Q: An arginine on a helix of Arabidopsis NPY3, a phototropic-responsive NPH3 family protein, sits in the middle of the site this nanobody covers. What surrounds it?

The NPY3 target: DWWVEDLAELSIDLFKRVVSTIRRKGGVLPEVIGEALEVYAAKRIPGFMIQNDDNDDEEDVMEQRSLLETLVSMLPSEKQSVSCGFLIKLLKSSVSFECGEEERKELSRRIGEKLEEANVGDLLIRAPEGGETVYDIDIVETLIDEFVTQTEKRDELDCSDDINDSSKANVAKLIDGYLAEISRIETNLSTTKFITIAEKVSTFPRQSHDGVYRAIDMFLKQHPGITKSEKKSSSKLMDCRKLSPEACAHAVQNERLPLRVVVQILFFEQVR

The starting nanobody: AVQLQASGGGFVQPGGSLRLSCAASGFTFDNYDMGWFRQAPGKEREFVSAISGSGYSTYYADSVKGRFTISRDNSKNTVYLQMNSLRAEDTATYYCAAQFGWEPSEYDYWGQGTQVTVSS

Backbone model:
């Protein structure tokens, strides 16, 4: 730990040489290497904790891009060596400093391996300048796709289904929360994009569909100009039978929902 | 049964700080937006602060911006209000509240409140 702080004082070239030597000698856990990278990044990358560093010096941007790309190349392959939060901060910085596609794809792959560890706020990544939305929604789609792809591989390899189901449940909860937050924030979020994201995790286990309902309701409230057809399509994302009594009570009074959905909820309340 | 138990109130001098806590039970905490309200004797209850279920979106009344910070810990089913640079006009009973839907004026559950007194 104390040598980790000292390494953060080194130039990137020296830091890379020392860390490479330590890794070659062995006897240091990958988690300690990950810690060294995280401490280095926090100290040497301007604005690492905050994604809003506008650098108008082209030479400074290129230097920081090179530094960041070097750090990404040094990441230990072991899943537990780095946190999901750290990987997401690296991804946010890689967007800001316009790192190469290869580095961003590797970060996305690594984040996908651990997506269940992320928070909703982690997924709110600022869009590139000139985009229609404040936050980059496509990058989140990529992260979900990586998670789904890797989960499908684990299913094929006879891995523990209990761990895989727990991860899927956590990601479903994460994405339901993300959809609620992005719907609140983005006035330009299309119905197609909302549904596309929601469908990627629609088959994942959930204790209830209350989170899905909240995301749908937030979307409807913040996008009052959507068509009747779009309301119908969005409402199909939830299974009314899986709503809690509290969510049902809220939903039956909700004028934003299609009448058919309200009738279905009332029917299931009667049977209950 | 739903319970919202607020605590952390007390007496404090102007310029001082307090941290309020509100422990929730009886509902799925992550699915609820949380808010803090306050009411001084003889006055209407007023909005202080709110936080979304995920914790990302926060809102503050103009009178408390820059001095108060709302946060939540979903693993502990608890919402907090860090109150700094307290003034005499902050004296009130502080209530935490929870809402399932997104209706700023319609909170579903209310706590019993905790007293904050700012006086020299």
């Amino acid at each position: 730990d104390w040598w980790v702080e000292d390494l953060a004082e080194l130039s990137i070239d020296l830091f890379k040489r020392v860390v490479s030597t330590i890794r070659r000698k062995g006897g240091v856990l990958p988690e300690v290497i990950g810690e060294a990278l995280e401490v280095y990044a926090a100290k040497r990358i301007p604005g690492f904790m905050i994604q809003n560093d506008d650098n108008d010096d082209e030479e400074d941007v290129m230097e920081q891009r090179s530094l960041l790309e070097t750090l990404v190349s040094m990441l230990p392959s072991e899943k537990q060596s780095v946190s999901c939060g750290f990987l997401i901060k690296l991804l946010k910085s890689s967007v800001s400093f316009e790192c190469g596609e290869e580095e961003r794809k590797e970060l996305s792959r690594r984040i996908g391996e651990k997506l269940e560890e992320a928070n909703v706020g982690d997924l709110l990544i600022r869009a590139p300048e000139g985009g229609e939305t404040v936050y980059d929604i496509d990058i989140v789609e990529t992260l979900i796709d990586e998670f789904v792809t890797q989960t499908e591989k684990r299913d094929e390899l006879d891995c523990s289904d209990d761990i895989n189901d727990s991860s899927k449940a956590n990601v479903a909860k994460l994405i339901d929360g993300y959809l609620a937050e992005i719907s609140r924030i983005e006035t330009n979020l299309s119905t197609t994009k909302f549904i596309t994201i929601a469908e990627k995790v629609s088959t994942f286990p959930r204790q209830s569909h209350d989170g899905v309902y909240r995301a749908i309701d937030m979307f409807l409230k913040q996008h009052p100009g959507i068509t009747k057809s779009e309301k119908k399509s969005s409402s199909k994302l939830m299974d009314c039978r899986k709503l809690s009594p509290e969510a049902c009570a809220h939903a039956v009074q909700n004028e934003r929902l299609p009448l058919r959905v309200v009738v279905q909820i009332l029917f299931f309340e009667q049977v209950r | 049964a739903v319970q919202l138990q607020a605590s952390g109130g007390g007496f404090v001098q102007p310029g001082g700080s307090l941290r309020l806590s509100c422990a929730a039970s009886g509902f799925t905490f992550d699915n609820y937006d949380m808010g803090w309200f306050r009411q001084a004797p003889g006055k209407e209850r007023e909005f202080v602060s709110a936080i979304s279920g995920s914790g990302y979106s926060t809102y503050y009344a103009d009178s408390v911006k820059g001095r108060f910070t709302i946060s939540r810990d979903n693993s502990k089913n608890t919402v907090y209000l860090q109150m700094n640079s307290l003034r005499a006009e902050d004296t009130a009973t502080y209530y935490c509240a929870a809402q399932f839907g997104w209706e700023p004026s319609e909170y579903d559950y209310w706590g019993q409140g905790t007293q904050v007194t700012v006086s020299s």

A: That is Arg214, counting sequentially along each chain rather than by an antibody scheme. The structures and binding effects here are all predictions, not measurements, and may be mistaken. Arg214 meets the binder's Asn31 and Asp33 in CDR1 and Phe100 in CDR3. The CDR2 serines hydrogen-bond to target Glu181, while the binder's Asp30 and Glu103 form outlying salt bridges.

Q: Would Asn31→Thr with Tyr56→Leu help or hurt the interaction with the target?

A: Hurt, badly, by prediction. In CDR1, Asn31 has a backbone hydrogen bond to target Arg214. In CDR2, Tyr56 lies against the target's Gly121, Leu124, Glu181 and Ile185 and hydrogen-bonds to its Tyr135. The variant cannot be placed reliably, so its contacts are unknown and neither edit can be singled out. The starting design stays.

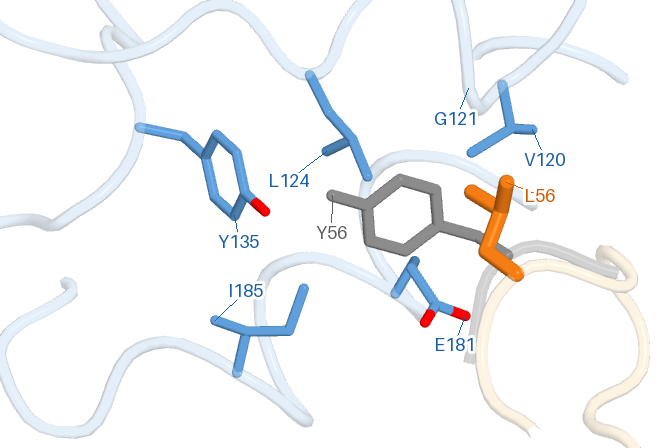
Tyr56→Leu near target Leu124, Tyr135 and Glu181, with the old side chain gray, the new one orange and target residues blue. Only one of the repeated predictions is pictured each time, with dashes for its possible hydrogen bonds; only those that persist from model to model count as bonds in the text.

Q: Say whether Glu103→Trp hurts or helps binding.

A: It is predicted to hurt. This CDR3 glutamate forms salt bridges with target Lys221 and Arg256, whereas tryptophan only grazes Lys221. The binder's Tyr56 and Phe100 also lose some packing. A neutral ring apparently cannot make up for the charge pairing, and Glu103 is kept.

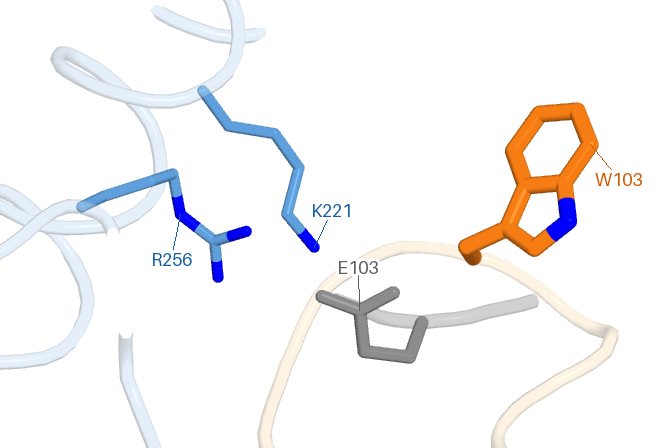
Glu103→Trp beside target Lys221 and Arg256.

Q: Give a verdict on Ala50→Asp with Trp102→Tyr: tighter, looser, or the same binding?

A: Tighter, as modelled, and this becomes the running best. In CDR3, Trp102 rests on target Arg184 and Met218. Tyrosine lies along the target's Arg214, Asp217 and Met218 and adds a hydrogen bond to the Arg214 backbone. Position 50 in CDR2 has no lasting contact either way, so the tyrosine is the likelier cause, though the edits are not separated.

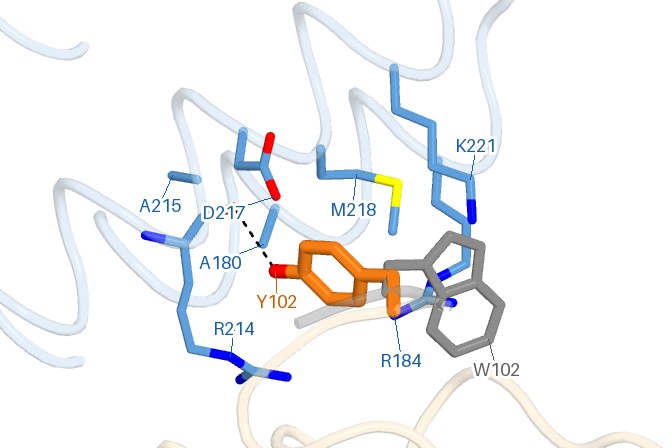
Trp102→Tyr among target Arg184, Arg214, Asp217 and Met218.

Q: Would you expect Ser54→Trp, Tyr56→Asn and Glu103→Trp to destabilise the complex?

A: Yes, it is likely destabilised severely. Ser54 hydrogen-bonds to target Glu181, but the bulky tryptophan sits over by the target's Lys173, Asp210 and Arg214 in a shifted pose. Asn56 trades the tyrosine's contacts for a hydrogen bond to target Asn119, and Trp103 touches target Lys221 and Arg256 without salt bridges. The binder's Asp30 loses its salt bridge too. The new contacts seem poor compensation, and nothing is kept.

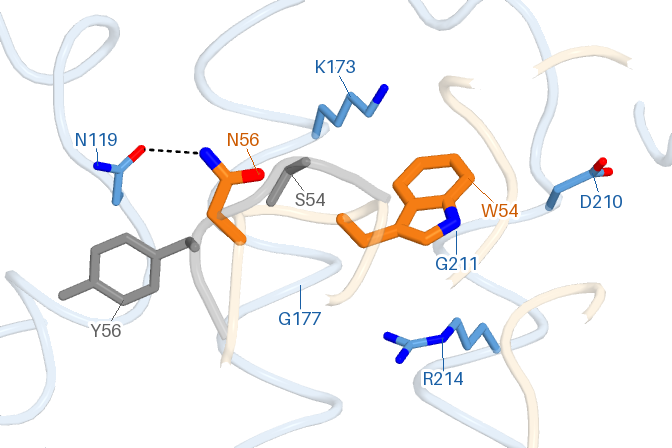
Ser54→Trp and Tyr56→Asn, with the old binder laid onto the new pose, near target Asn119, Lys173, Asp210 and Arg214.

Q: Would Asp30→Tyr, Ser57→Ala and Gln99→Glu make the binder better?

A: Probably not; its predicted binding looks far worse. Asp30 pairs with target Lys173, Ser57 hydrogen-bonds to target Glu181, and Gln99 in CDR3 brushes target Arg214. Removing those polar links may be the trouble, but the variant has no dependable pose to check. The running best stands.

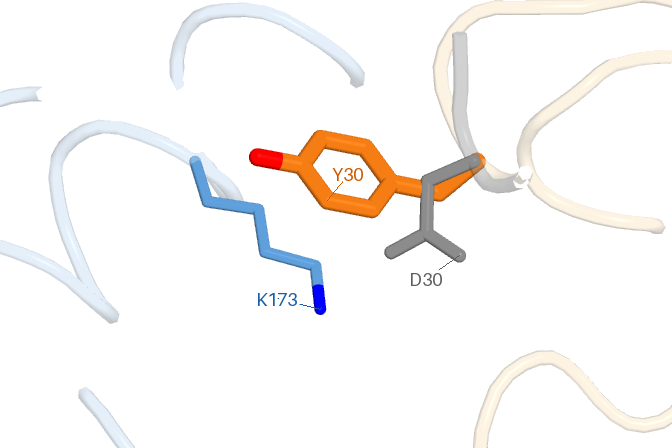
Asp30→Tyr beside target Lys173.

Q: Would Thr28→Glu, Asp50→Ser, Gly53→Ser and Asp108→Gln help or hurt?

A: Help slightly, in the prediction, and all are carried forward. None of the old residues holds a steady contact. Now Ser53 in CDR2 hydrogen-bonds to target Arg214, and Glu28 in CDR1 to target Ser208, though close to the like charge of target Asp210. Positions 50 and 108 stay out of contact, and Tyr102 loses a backbone hydrogen bond to target Lys221. Such trade-offs may explain the small gain.

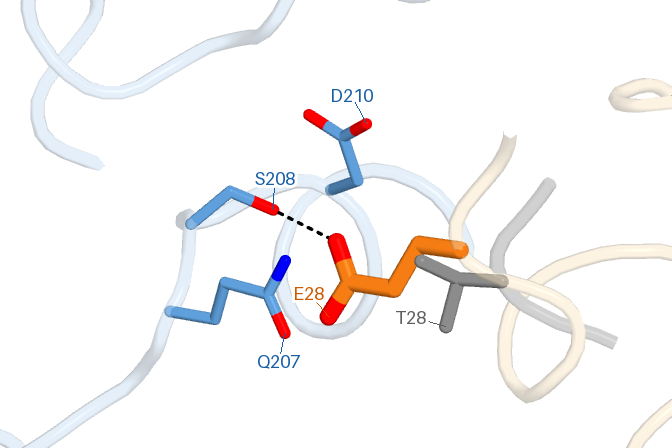
Thr28→Glu near target Gln207, Ser208 and Asp210.

Q: Say whether Glu28→His, Tyr32→His and Gly101→Gln hurt or help binding.

A: Neither, as computed. His28 gives up the bond to target Ser208. His32 in CDR1 turns a glancing contact into a hydrogen bond with target Glu246, and Gln101 in CDR3 bonds to the target's Asp217 and Arg214 backbone, where glycine hardly reaches. However, neighbouring Tyr102 loses its hold on target Arg214 and Met218. Gains and losses seem to cancel, and the variant is set aside.

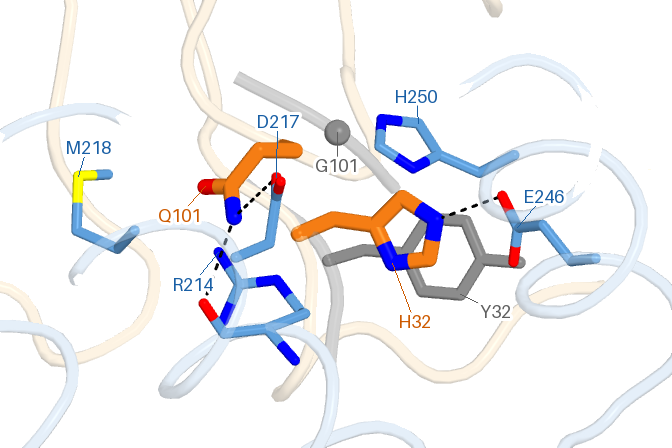
Gly101→Gln and Tyr32→His with target Arg214, Asp217, Glu246 and His250.

Q: What is the verdict on Asn31→Trp with Asp33→Tyr: tighter, looser, or the same?

A: Much looser, by prediction. Trp31 covers more of the target than asparagine, but Tyr33 forfeits the salt bridge to target Arg214. The binder's Ser52 and Ser54 also lose their hydrogen bonds to target Glu181, and Ser53 its bond to Arg214. Bulk in CDR1 plausibly disrupts this polar network. Neither edit stays.

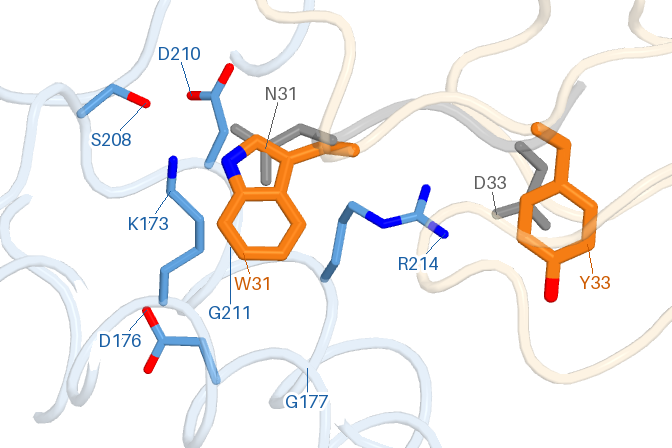
Asn31→Trp and Asp33→Tyr near target Lys173, Asp210, Gly211 and Arg214.

Q: Would you expect Glu28→Asp, Gly35→Asn and Ser53→Gly to destabilise the complex?

A: No, its predicted stability stays about the same. The shorter Asp28 drops the hydrogen bond to target Ser208, Gly53 drops the one to target Arg214, and position 35 in CDR1 remains out of contact. Tyr102 regains its backbone bond to target Lys221. The lost bonds therefore look dispensable or offset, and the running best is unchanged.

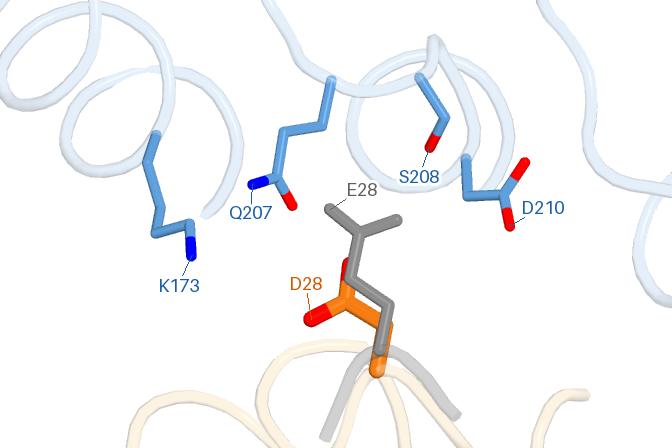
Glu28→Asp near target Lys173, Ser208 and Asp210.

Q: Would Glu28→Asp, Ser54→Thr and Tyr56→Trp make the binder better?

A: Probably, yes, by a slight predicted margin, making this the running best. Thr54 keeps the hydrogen bond to target Glu181 and, with its extra methyl, also touches target Gly177. Trp56 still covers the target's Gly121, Leu124 and Glu181 but loses its Ile185 and Tyr135. Asp28 loses the bond to target Ser208 and remains near target Asp210. No single edit clearly earns the credit.

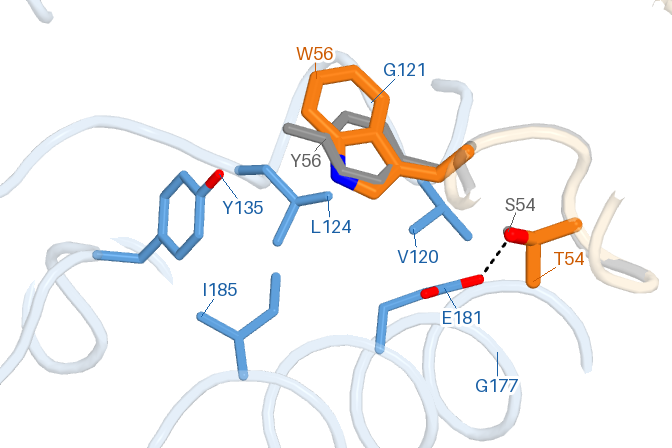
Tyr56→Trp and Ser54→Thr among target Val120, Leu124, Gly177 and Glu181.

Q: Would Ser53→Glu with Tyr102→Phe help or hurt the interaction?

A: Neither, really, in the model. Glu53 replaces a hydrogen bond to target Arg214 with a salt bridge, but approaches the negative charge of target Glu181. Phe102 lacks the hydroxyl that bonds to the Arg214 backbone, yet keeps the ring's packing and makes a backbone bond to target Lys221. The ring may matter more than its hydroxyl. These edits are not kept.

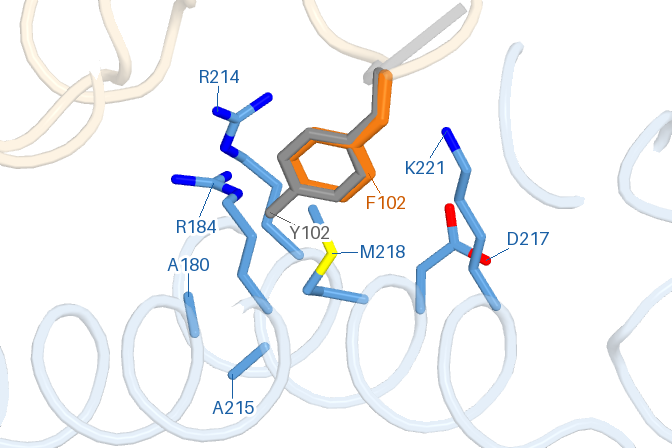
Tyr102→Phe against target Arg214, Asp217, Met218 and Lys221.

Q: Say whether Thr54→Ser, Ser105→Thr and Tyr107→Phe hurt or help.

A: Neither is expected, so the running best holds. Ser54 loses touch with target Gly177 but still bonds to target Glu181, and the CDR3 positions 105 and 107 have no lasting contact before or after. Target Arg184 swaps a hydrogen bond from the binder's Ser57 for a salt bridge with its Asp33, perhaps an even exchange.

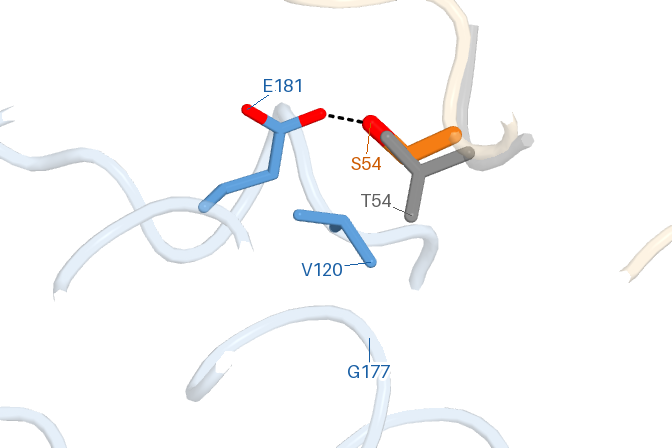
Thr54→Ser beside target Val120, Gly177 and Glu181.

Q: Give a verdict on Trp56→Tyr alone: tighter, looser, or the same?

A: About the same, as predicted. Both rings lie on target Gly121, Leu124 and Glu181, and tyrosine restores the hydrogen bond to target Tyr135 without evident benefit. This suggests that the patch accepts either aromatic face. Trp56 stays.

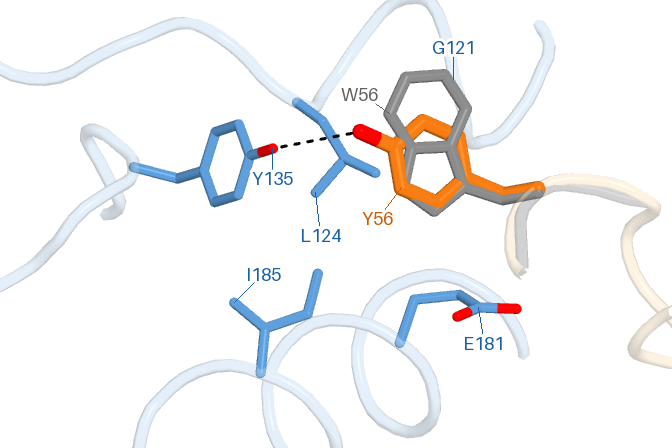
Trp56→Tyr with target Gly121, Leu124, Tyr135 and Glu181.

Q: Would you expect Thr54→Ser, Tyr107→Phe and Gln108→Asn to destabilise the complex?

A: No, computed stability is likely unchanged. Ser54 has less packing than threonine but retains target Val120 and the hydrogen bond to target Glu181, so the shared hydroxyl may be what counts. Positions 107 and 108 remain off the interface, and contacts elsewhere reshuffle. The variant is not carried forward.

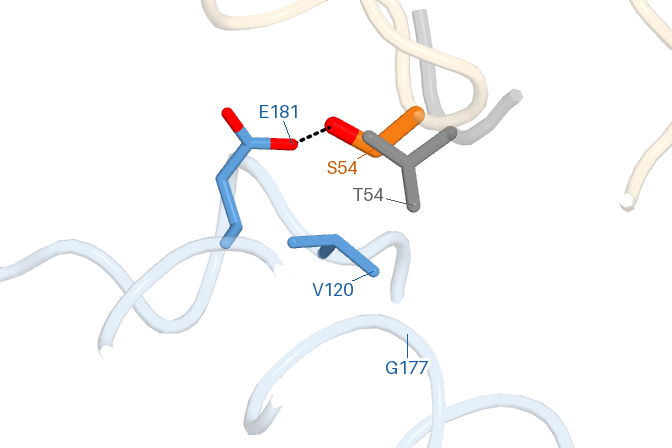
Thr54→Ser with target Val120, Gly177 and Glu181 around it.

Q: Which design is best overall?

A: The one carrying Thr28→Asp, Ala50→Ser, Gly53→Ser, Ser54→Thr, Tyr56→Trp, Trp102→Tyr and Asp108→Gln relative to the start. It is predicted to bind far better than the starting nanobody, with a confidently modelled interface.

Its sequence: AVQLQASGGGFVQPGGSLRLSCAASGFDFDNYDMGWFRQAPGKEREFVSSISSTGWSTYYADSVKGRFTISRDNSKNTVYLQMNSLRAEDTATYYCAAQFGYEPSEYQYWGQGTQVTVSS

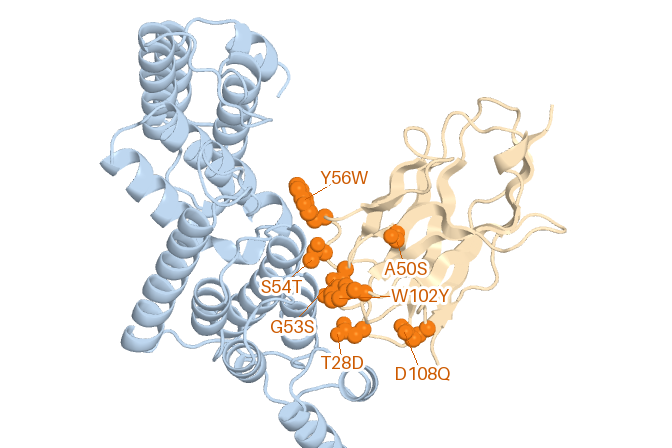
The whole final complex, with the target pale blue, the binder pale orange and side chains that differ from the start as orange spheres.

Q: What does this target want from a binder?

A: The predictions favor acidic binder residues facing the target's positive charges: Asp30 at Lys173, Asp33 at Arg214, and Glu103 at Lys221 and Arg256, though only Glu103 is tested alone. They favor small hydroxyl side chains at binder positions 52, 54 and 57 around target Glu181. Aromatic rings supply much of the packing: tyrosine or tryptophan at 56 over target Leu124, the unedited Phe100 by target Tyr213 and His250, and tyrosine, or perhaps phenylalanine, at 102 along the helix bearing Arg214.

They disfavor replacing those acids with aromatics. Judging from combined edits, it also seems best to avoid bulk at binder positions 31 and 54 and loss of the ring at 56. Extra contacts bring little predicted benefit when they displace the network around target Arg214 and Glu181.